# Editing a nanobody against a Flavobacteriaceae sugar transporter

Target, a Flavobacteriaceae sugar transporter (possibly one domain): MSKKKLEEGDIFYAHQNGKYFFGKILLDVSKRILLKEPQNLGLKFFSGCCLAQVYSGIYDTPNLENKEVIIPSTFIFTKYFYSKKYKVDWTHYDHEPIDYKELDFPEALQSVHQKGICFVKGELELKTKITSEQFDNEYKIMKGIKGSFNSLIDYACYYQDRKDLMEVESKRYLDWSDFRFSPKKRQEIYRQIGEDMNQSYYEMALKHSHDLGRFYQ

Starting nanobody, numbered sequentially: QVQLVESGGGSVQAGGSLRLSCAASGNISDLKAMGWFRQGPGKEREGVASIYLRNGGAYYTDSVKGRFTISQDNAKNTIYLQMNSLKPEDTAMYFCAGDDDYFNPDSPSDEIDYWGRGTQVTVSS

Modelled complex:
């Protein structure tokens, strides 16, 4: 009943300390992408994860009043939703189909053998001018976050100025692990890769011959 | 229930090679992924490699990329870890892992269902 597997498009709420927090499952990386393309460029770094969205609002009842978004997308290890060791309190709430052309992805750096330090966003893996020294010293492991289930609650509290509702302060935040939350660094990275920050992910990826739609037939 | 049995551990000089095997038995039709984790003296268990059983997709932790190769033989329900260019820091108890969902070396090990008893790998200077 509760604890049915969450699927892409499912909206759920989490309950902690008498408060309700809403999220949506956007993409199951392993099932949607990596079963078909196990060495997908950017997405191979997020095997075993799903992409989740966090809605704004911290509610006293489990009723979603609006669908404003505070976290457009973040990677979560899928296993955390079904933890056998830790009790996670979520409930299926609703379902809205995913429009893959509207998906957006965290923006990170990865060290790629024989290619160097690359910008990674969804399927994209684009060379940068960042040296290994700069990567280690200046970017504080901008490898992209792969969070726990509780990371979603932490982000909902932290980015809405409600640290008083957090059980444990998060060890990592998006403003130093996702360029979308770091405007000055983002401008520089987009300059280095020669891309426009104002295009959709789908448009940008298509320019690089990555049609996300091929996984949604 | 799934049983995982490792073999192939041993002692080797730095620069040498070893091949680990893990045979799966029992109710294995639900397994989607298998892999290798290791635990060195005084350290936490860490992921090494994983493989998706349906398509052979392989994933590695950074410290072993280019040196270790995970593979499978579906006819024998067995996975392998070929370990080349071994270093003293590779010394650890190596555990076979399996699950009815997908995981990678970074996945939280305490959320993975099935474990072997481990096989010791010791790399001398």
């Amino acid at each position: 009943m509760s604890k049915k597997k969450l699927e892409e498009g499912d909206i759920f709420y989490a309950h902690q300390n008498g408060k309700y927090f809403f999220g949506k499952i956007l993409l199951d990386v392993s099932k949607r992408i990596l079963l078909k393309e196990p060495q997908n460029l950017g997405l191979k770094f997020f095997s075993g994860c799903c992409l989740a969205q966090v809605y704004s609002g911290i509610y006293d009842t489990p009723n979603l009043e609006n669908k404003e978004v505070i976290i457009p997308s973040t990677f979560i290890f899928t296993k955390y939703f079904y933890s056998k060791k830790y009790k996670v309190d979520w409930t299926h709430y609703d379902h809205e189909p995913i429009d893959y052309k509207e998906l957006d992805f965290p923006e990170a750096l990865q060290s790629v053998h024989q290619k160097g330090i690359c910008f990674v966003k969804g399927e994209l893996e684009l060379k940068t001018k960042i040296t290994s020294e700069q990567f280690d010293n200046e970017y504080k492991i901008m490898k992209g976050i792969k969070g726990s289930f509780n990371s979603l609650i932490d982000y909902a509290c932290y980015y809405q100025d409600r640290k008083d509702l957090m059980e444990v302060e998060s060890k990592r935040y998006l403003d130093w692990s996702d360029f979308r939350f770091s405007p000055k660094k983002r401008q520089e990275i987009y300059r280095q890769i020669g891309e426009d920050m104002n295009q959709s992910y789908y448009e940008m990826a298509l320019k690089h011959s990555h049609d996300l739609g091929r996984f949604y037939q | 229930q799934v049983q995982l049995v490792e073999s192939g551990g041993g002692s080797v000089q730095a620069g040498g090679s070893l091949r680990l095997s893990c045979a799966a038995s029992g109710n294995i039709s639900d397994l989607k992924a298998m892999g290798w984790f290791r635990q060195g003296p005084g350290k936490e268990r860490e992921g090494v490699a994983s493989i998706y059983l349906r398509n052979g997709g392989a994933y590695y932790t950074d410290s072993v990329k280019g040196r270790f190769t995970i593979s499978q033989d579906n006819a024998k329900n067995t996975i392998y870890l070929q370990m080349n260019s071994l270093k003293p820091e590779d010394t650890a108890m190596y555990f076979c892992a399996g699950d009815d969902d997908y995981f990678n070396p970074d996945s939280p090990s305490d959320e993975i269902d099935y474990w072997g008893r481990g096989t010791q790998v010791t790399v001398s200077s």

Nothing here has been made or tested, so all structures and binding effects are predictions.

## G57S

Binder Gly57, in CDR2, only grazes target Pro38. Benchmarked against the starting design, G57S ranks far lower for predicted binding, and the start remains the current lead. The mutant has no reliable pose. The loop may need glycine's small size or backbone freedom.

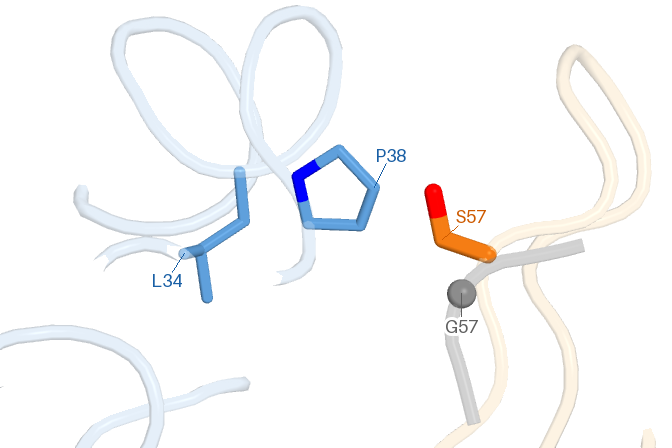
G57S near target Leu34 and Pro38, with the old side chain gray, the new orange and target residues blue. Here and below, any dashes link polar atoms that lie close in one sampled model; the text counts only contacts that most of the models share.

## D101E + S107N

In CDR3, Asp101 forms a salt bridge with target Lys5, and Ser107 rests on target Phe77. Modeling suggests that the binder gains affinity, and this mutant becomes the current lead. Glu101 keeps the bridge and reaches target Thr78, while Asn107 hydrogen-bonds to the target's Phe45 backbone and Lys146. Longer polar side chains may help, though their contributions are not separated.

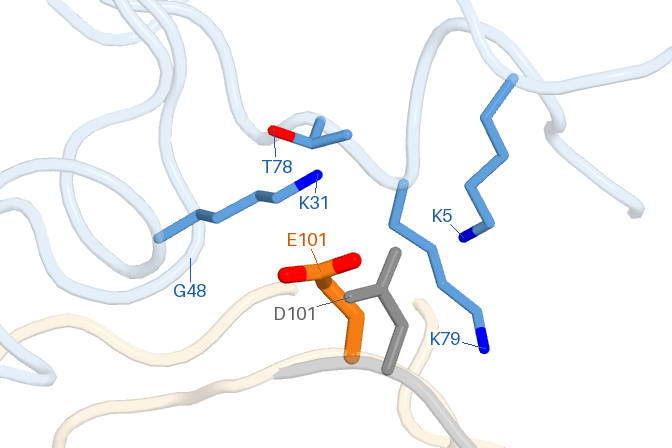
D101E with target Lys5, Thr78 and Lys79.

## D99T + E101F + N104G

CDR3's Asp99 and Glu101 pair with target Lys79 and Lys5, and Asn104 hydrogen-bonds to the target's Lys44 backbone. This mutant is likely to bind far less tightly than the current lead and is dropped. No dependable pose emerges, plausibly because two acids facing lysines disappear together.

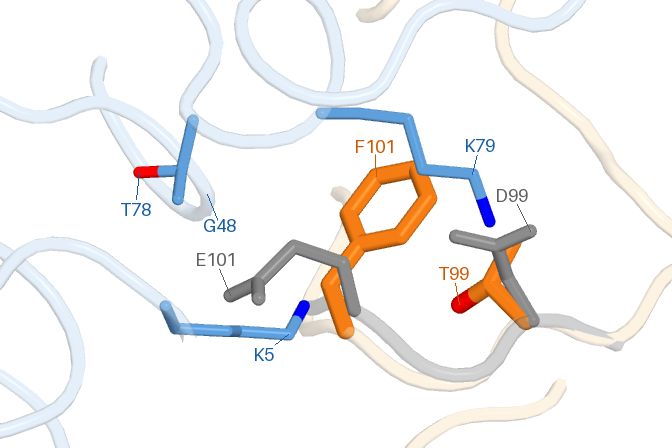
E101F and D99T overlaid on the earlier pose, near target Lys5 and Lys79.

## G57D + P108L

Gly57 and CDR3's Pro108 lightly brush target Pro38 and Phe77, respectively. Against the current lead, the mutant ranks far lower for predicted binding and is discarded. Its placement is uncertain. Such faint contacts explain little, but glycine and proline may both shape their loops.

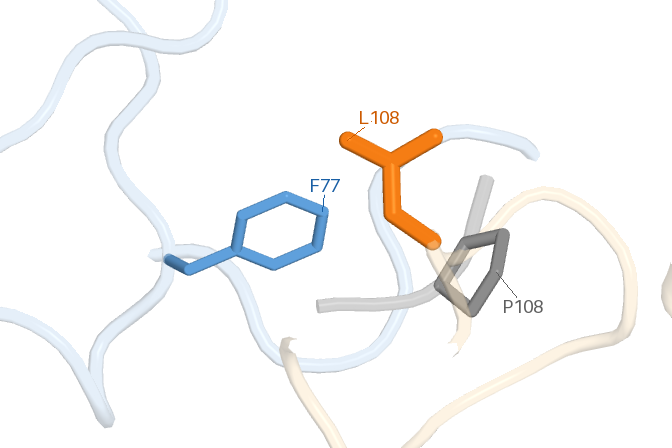
P108L overlaid on the earlier pose, beside target Phe77.

## Y52F + Y59L

In CDR2, Tyr52 hydrogen-bonds to target Ser30 and Ser47 and lies against Ser30, Leu34 and Leu35. Binder Tyr59 touches target Pro38 and Lys44, bonding to the proline's backbone. Modeled affinity rises, making this the current lead. Phe52 sits on target Leu34 and Pro38, while Leu59 keeps only Lys44. This greasy patch may suit a ring without a hydroxyl, although neither edit is tried alone.

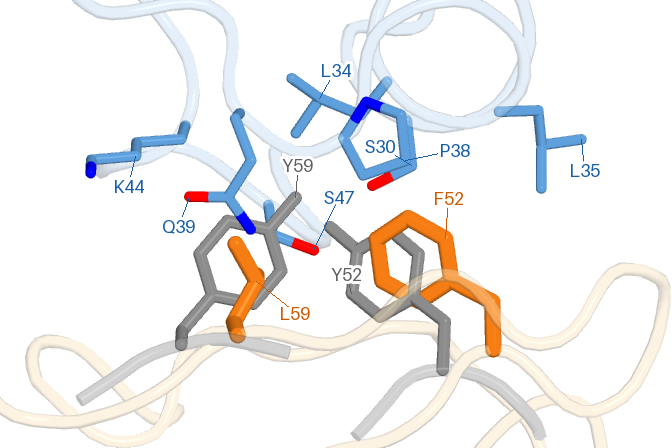
Y52F and Y59L among target Ser30, Leu34, Pro38 and Lys44.

## G57D + L59F

Gly57 still skims target Pro38, and Leu59 leans on target Lys44. The mutant is expected to bind much more weakly than the current lead, which stays. It finds no convincing pose. Replacing Gly57 is again a suspect, so phenylalanine cannot be judged separately.

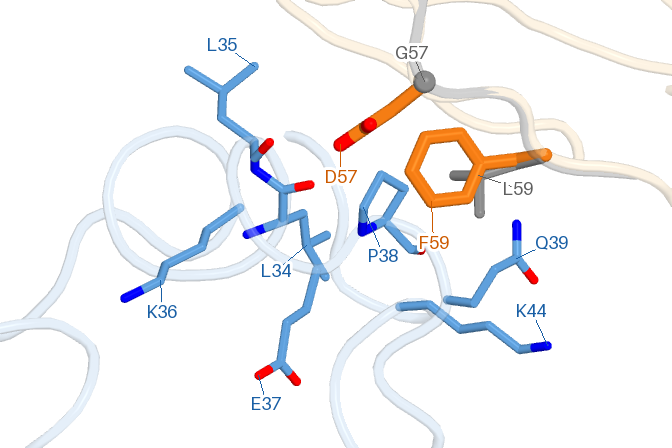
L59F and G57D overlaid on the earlier pose, near target Leu34, Pro38 and Lys44.

## N107W + E111T

Asn107 contacts target Phe45 and Lys146. Glu111, also in CDR3, lies along target Lys79, Tyr80, Ser83 and Lys85, hydrogen-bonding to the serine. Predicted binding falls far below the current lead's, and both edits are rejected. The pose is unresolved. Tryptophan may be too bulky, or threonine too short to span its site.

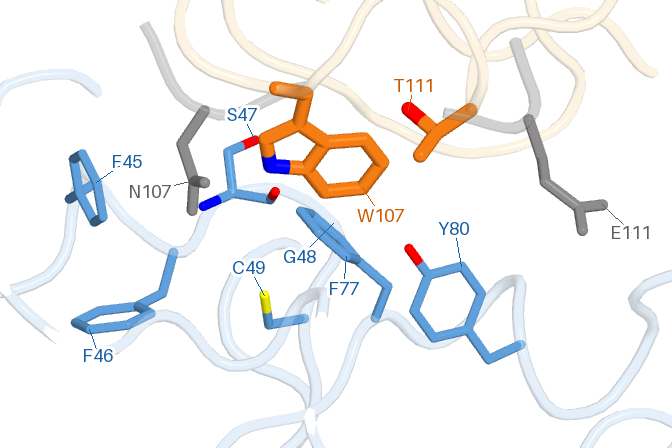
N107W and E111T overlaid on the earlier pose, with target Phe45, Phe77 and Tyr80.

## L59Y + E101D

Leu59 touches target Lys44, while Glu101 now rests on target Thr78 and Lys79, near the like-charged Asp28. Modeling suggests that these reversions cost affinity, so the current lead holds. Tyr59 recovers its backbone bond to target Pro38, but Asp101 hardly reaches the target, and binder Phe52 loses Pro38. The shorter acid is a plausible cause.

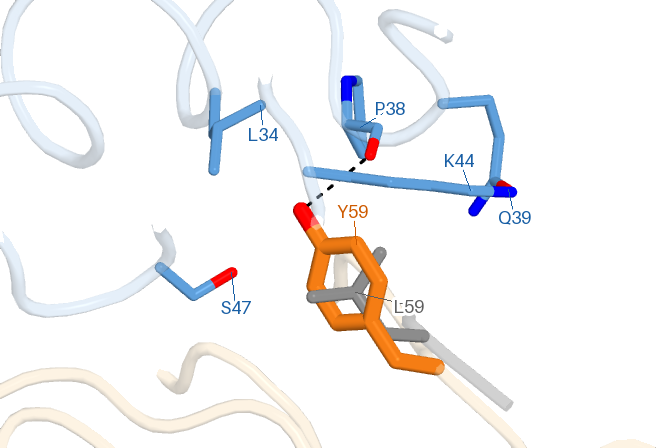
L59Y with target Pro38 and Lys44.

## A58H + D99Y + D110L

The backbone of CDR2's Ala58 hydrogen-bonds to target Gln39. Asp99 pairs with target Lys79, and CDR3's Asp110 binds target Tyr80 and Lys85. This mutant is likely to bind far more weakly than the current lead and is set aside. It has no trustworthy pose, perhaps because bulkier, uncharged residues replace two salt-bridging acids.

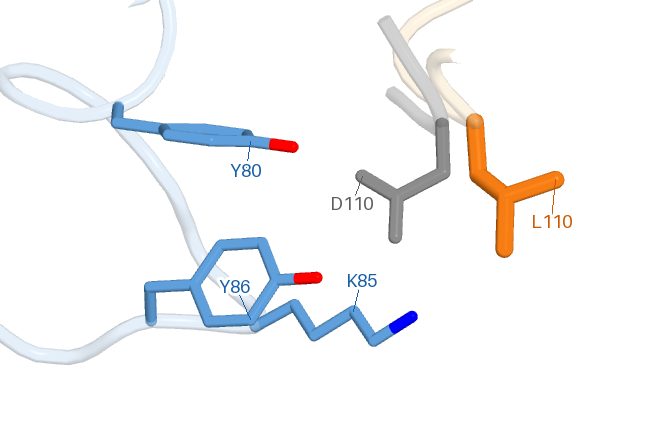
D110L overlaid on the earlier pose, beside target Tyr80, Lys85 and Tyr86.

## L59Y + N104D + E111L

Leu59 meets target Lys44, Asn104 contacts the target's Lys44 backbone and Phe45, and Glu111 spans target Lys79, Tyr80, Ser83 and Lys85. The mutant outranks the current lead for predicted binding and replaces it.

Tyr59 covers target Leu34, Lys44 and Ser47 and bonds to the Pro38 backbone. Asp104 hydrogen-bonds to target Ser47 and pairs with Lys146. Leu111 nestles against target Lys79, Tyr80 and Tyr86, whose rings and lysine carbon chain plausibly welcome a hydrophobic partner. No single edit can take the credit.

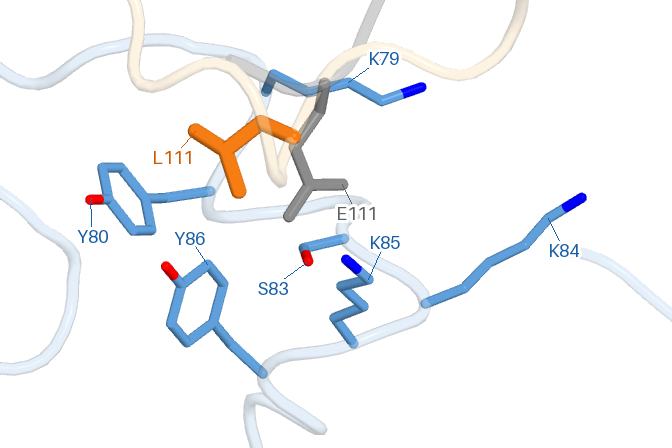
E111L among target Lys79, Tyr80 and Tyr86.

## G57A + L111I

Gly57 sits at the edge of target Pro38, and Leu111 lies against target Lys79, Tyr80 and Tyr86. Modeled affinity drops sharply, leaving the current lead in place. No pose is reliable. Even a methyl group at 57 may be too much, though isoleucine's different branching could also matter.

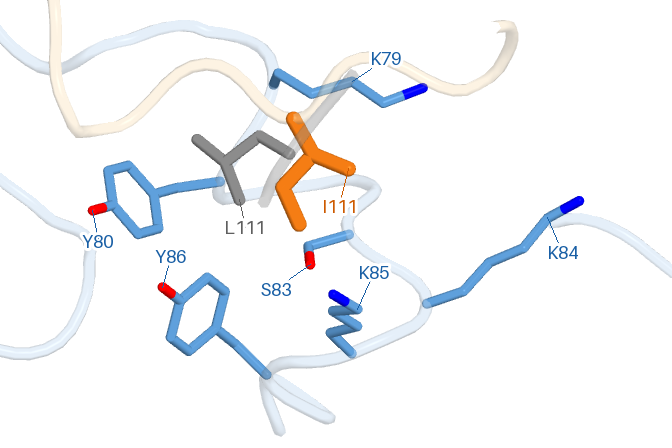
L111I overlaid on the earlier pose, near target Lys79, Tyr80 and Tyr86.

## D104S

Asp104 hydrogen-bonds to target Ser47 and forms a salt bridge with target Lys146. The mutant is expected to bind more tightly and becomes the current lead. Ser104 gives up the bridge but sits against target Ser47 and bonds to its backbone. Elsewhere, binder Tyr59, Glu101 and Tyr114 gain contacts with target Pro38, Tyr82 and Lys84, respectively. A small polar residue may let the loops settle better, outweighing the lost charge pair.

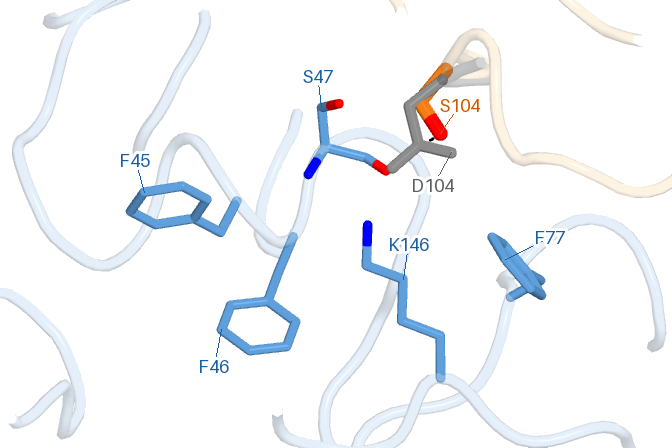
D104S with target Ser47 and Lys146.

## Y102E + D110Y

CDR3's Tyr102 lies on target Ser30 and Leu35, while Asp110 now hydrogen-bonds to target Tyr86. Compared with the current lead, the mutant ranks far lower for predicted binding and is not kept. Its pose is uncertain. Glutamate probably suits a leucine surface poorly, and tyrosine at 110 may crowd its neighbors.

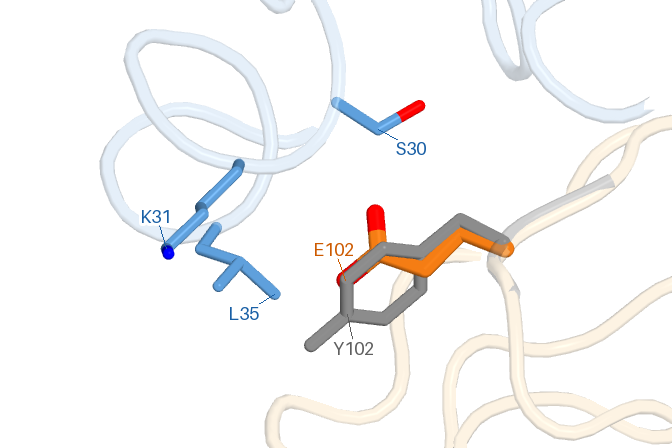
Y102E overlaid on the earlier pose, near target Ser30, Lys31 and Leu35.

## D106G + N107D

CDR3's Asp106 and Asn107 both rest on target Phe77, and Asp106 also pairs with target Lys146. Modeling suggests a large loss of affinity, so the current lead stands. Asp107 still touches Phe77, but Gly106 scarcely does, and binder Pro108 loses target Tyr80. The missing Lys146 bridge and a looser loop are likely causes, and moving the acid one position along does not appear to compensate.

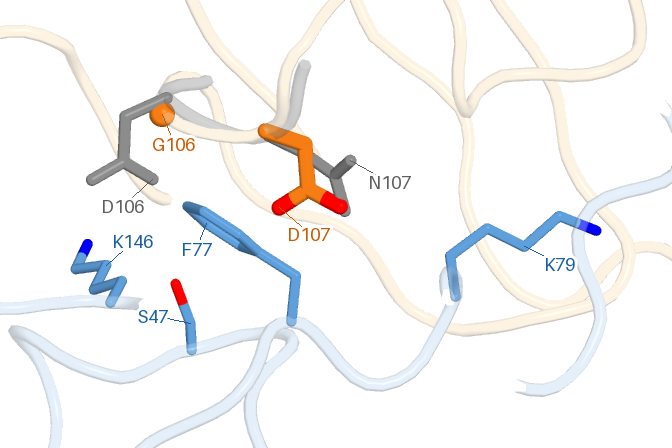
N107D and D106G near target Phe77 and Lys146.

## Y59G + D113T

Tyr59 covers target Leu34, Pro38 and Ser47, while CDR3's Asp113 pairs with target Lys79 and touches Lys84. This mutant is likely to bind far less tightly than the current lead and is dropped. Gly59 makes no lasting contact, and Thr113 offers only a hydrogen bond to Lys79. New salt bridges from binder Asp100 and Asp110 apparently cannot offset the lost packing and charge pair.

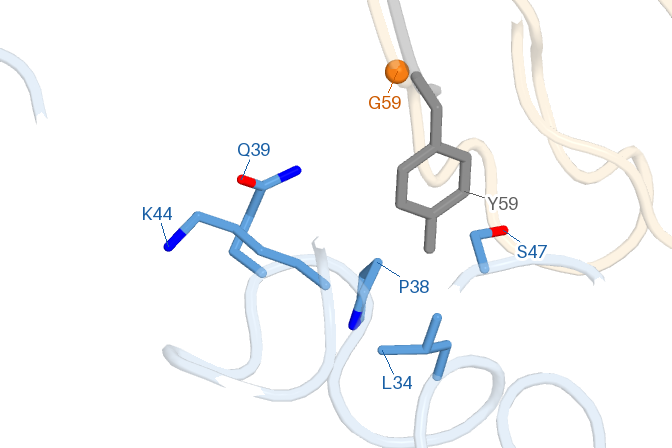
Y59G with target Leu34, Pro38 and Ser47.

## The resulting design

The best design carries Y52F + D101E + N104S + S107N + E111L, with Tyr59 restored. It ranks far above the start for predicted binding, and its modeled interface is confident.

Final sequence: QVQLVESGGGSVQAGGSLRLSCAASGNISDLKAMGWFRQGPGKEREGVASIFLRNGGAYYTDSVKGRFTISQDNAKNTIYLQMNSLKPEDTAMYFCAGDDEYFSPDNPSDLIDYWGRGTQVTVSS

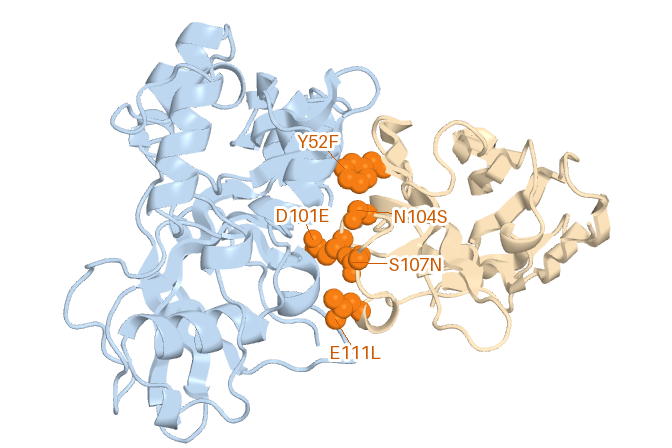
The final complex, with the target pale blue, the binder pale orange and side chains changed from the start as orange spheres.

## What this target wants

The predictions favor hydrophobic packing combined with well-placed acids, though most evidence comes from combined edits. Binder Phe52, Tyr59 and Tyr102 supply rings for the target surface around Ser30, Leu34, Leu35 and Pro38. Binder Pro108 and Leu111 cover the aromatic patch of target Phe77, Tyr80 and Tyr86, flanked by the polar binder residues Asn107 and Asp110.

Acids at binder positions 99 and 113 meet target Lys79, a glutamate at 101 reaches Lys5, and an aspartate at 106 meets Lys146. Not every salt bridge helps, however: at binder position 104, serine is favored over aspartate.

The predictions argue against replacing Gly57, stripping the side chains at 59 or 106, and swapping the lysine-facing acids for bulky uncharged residues.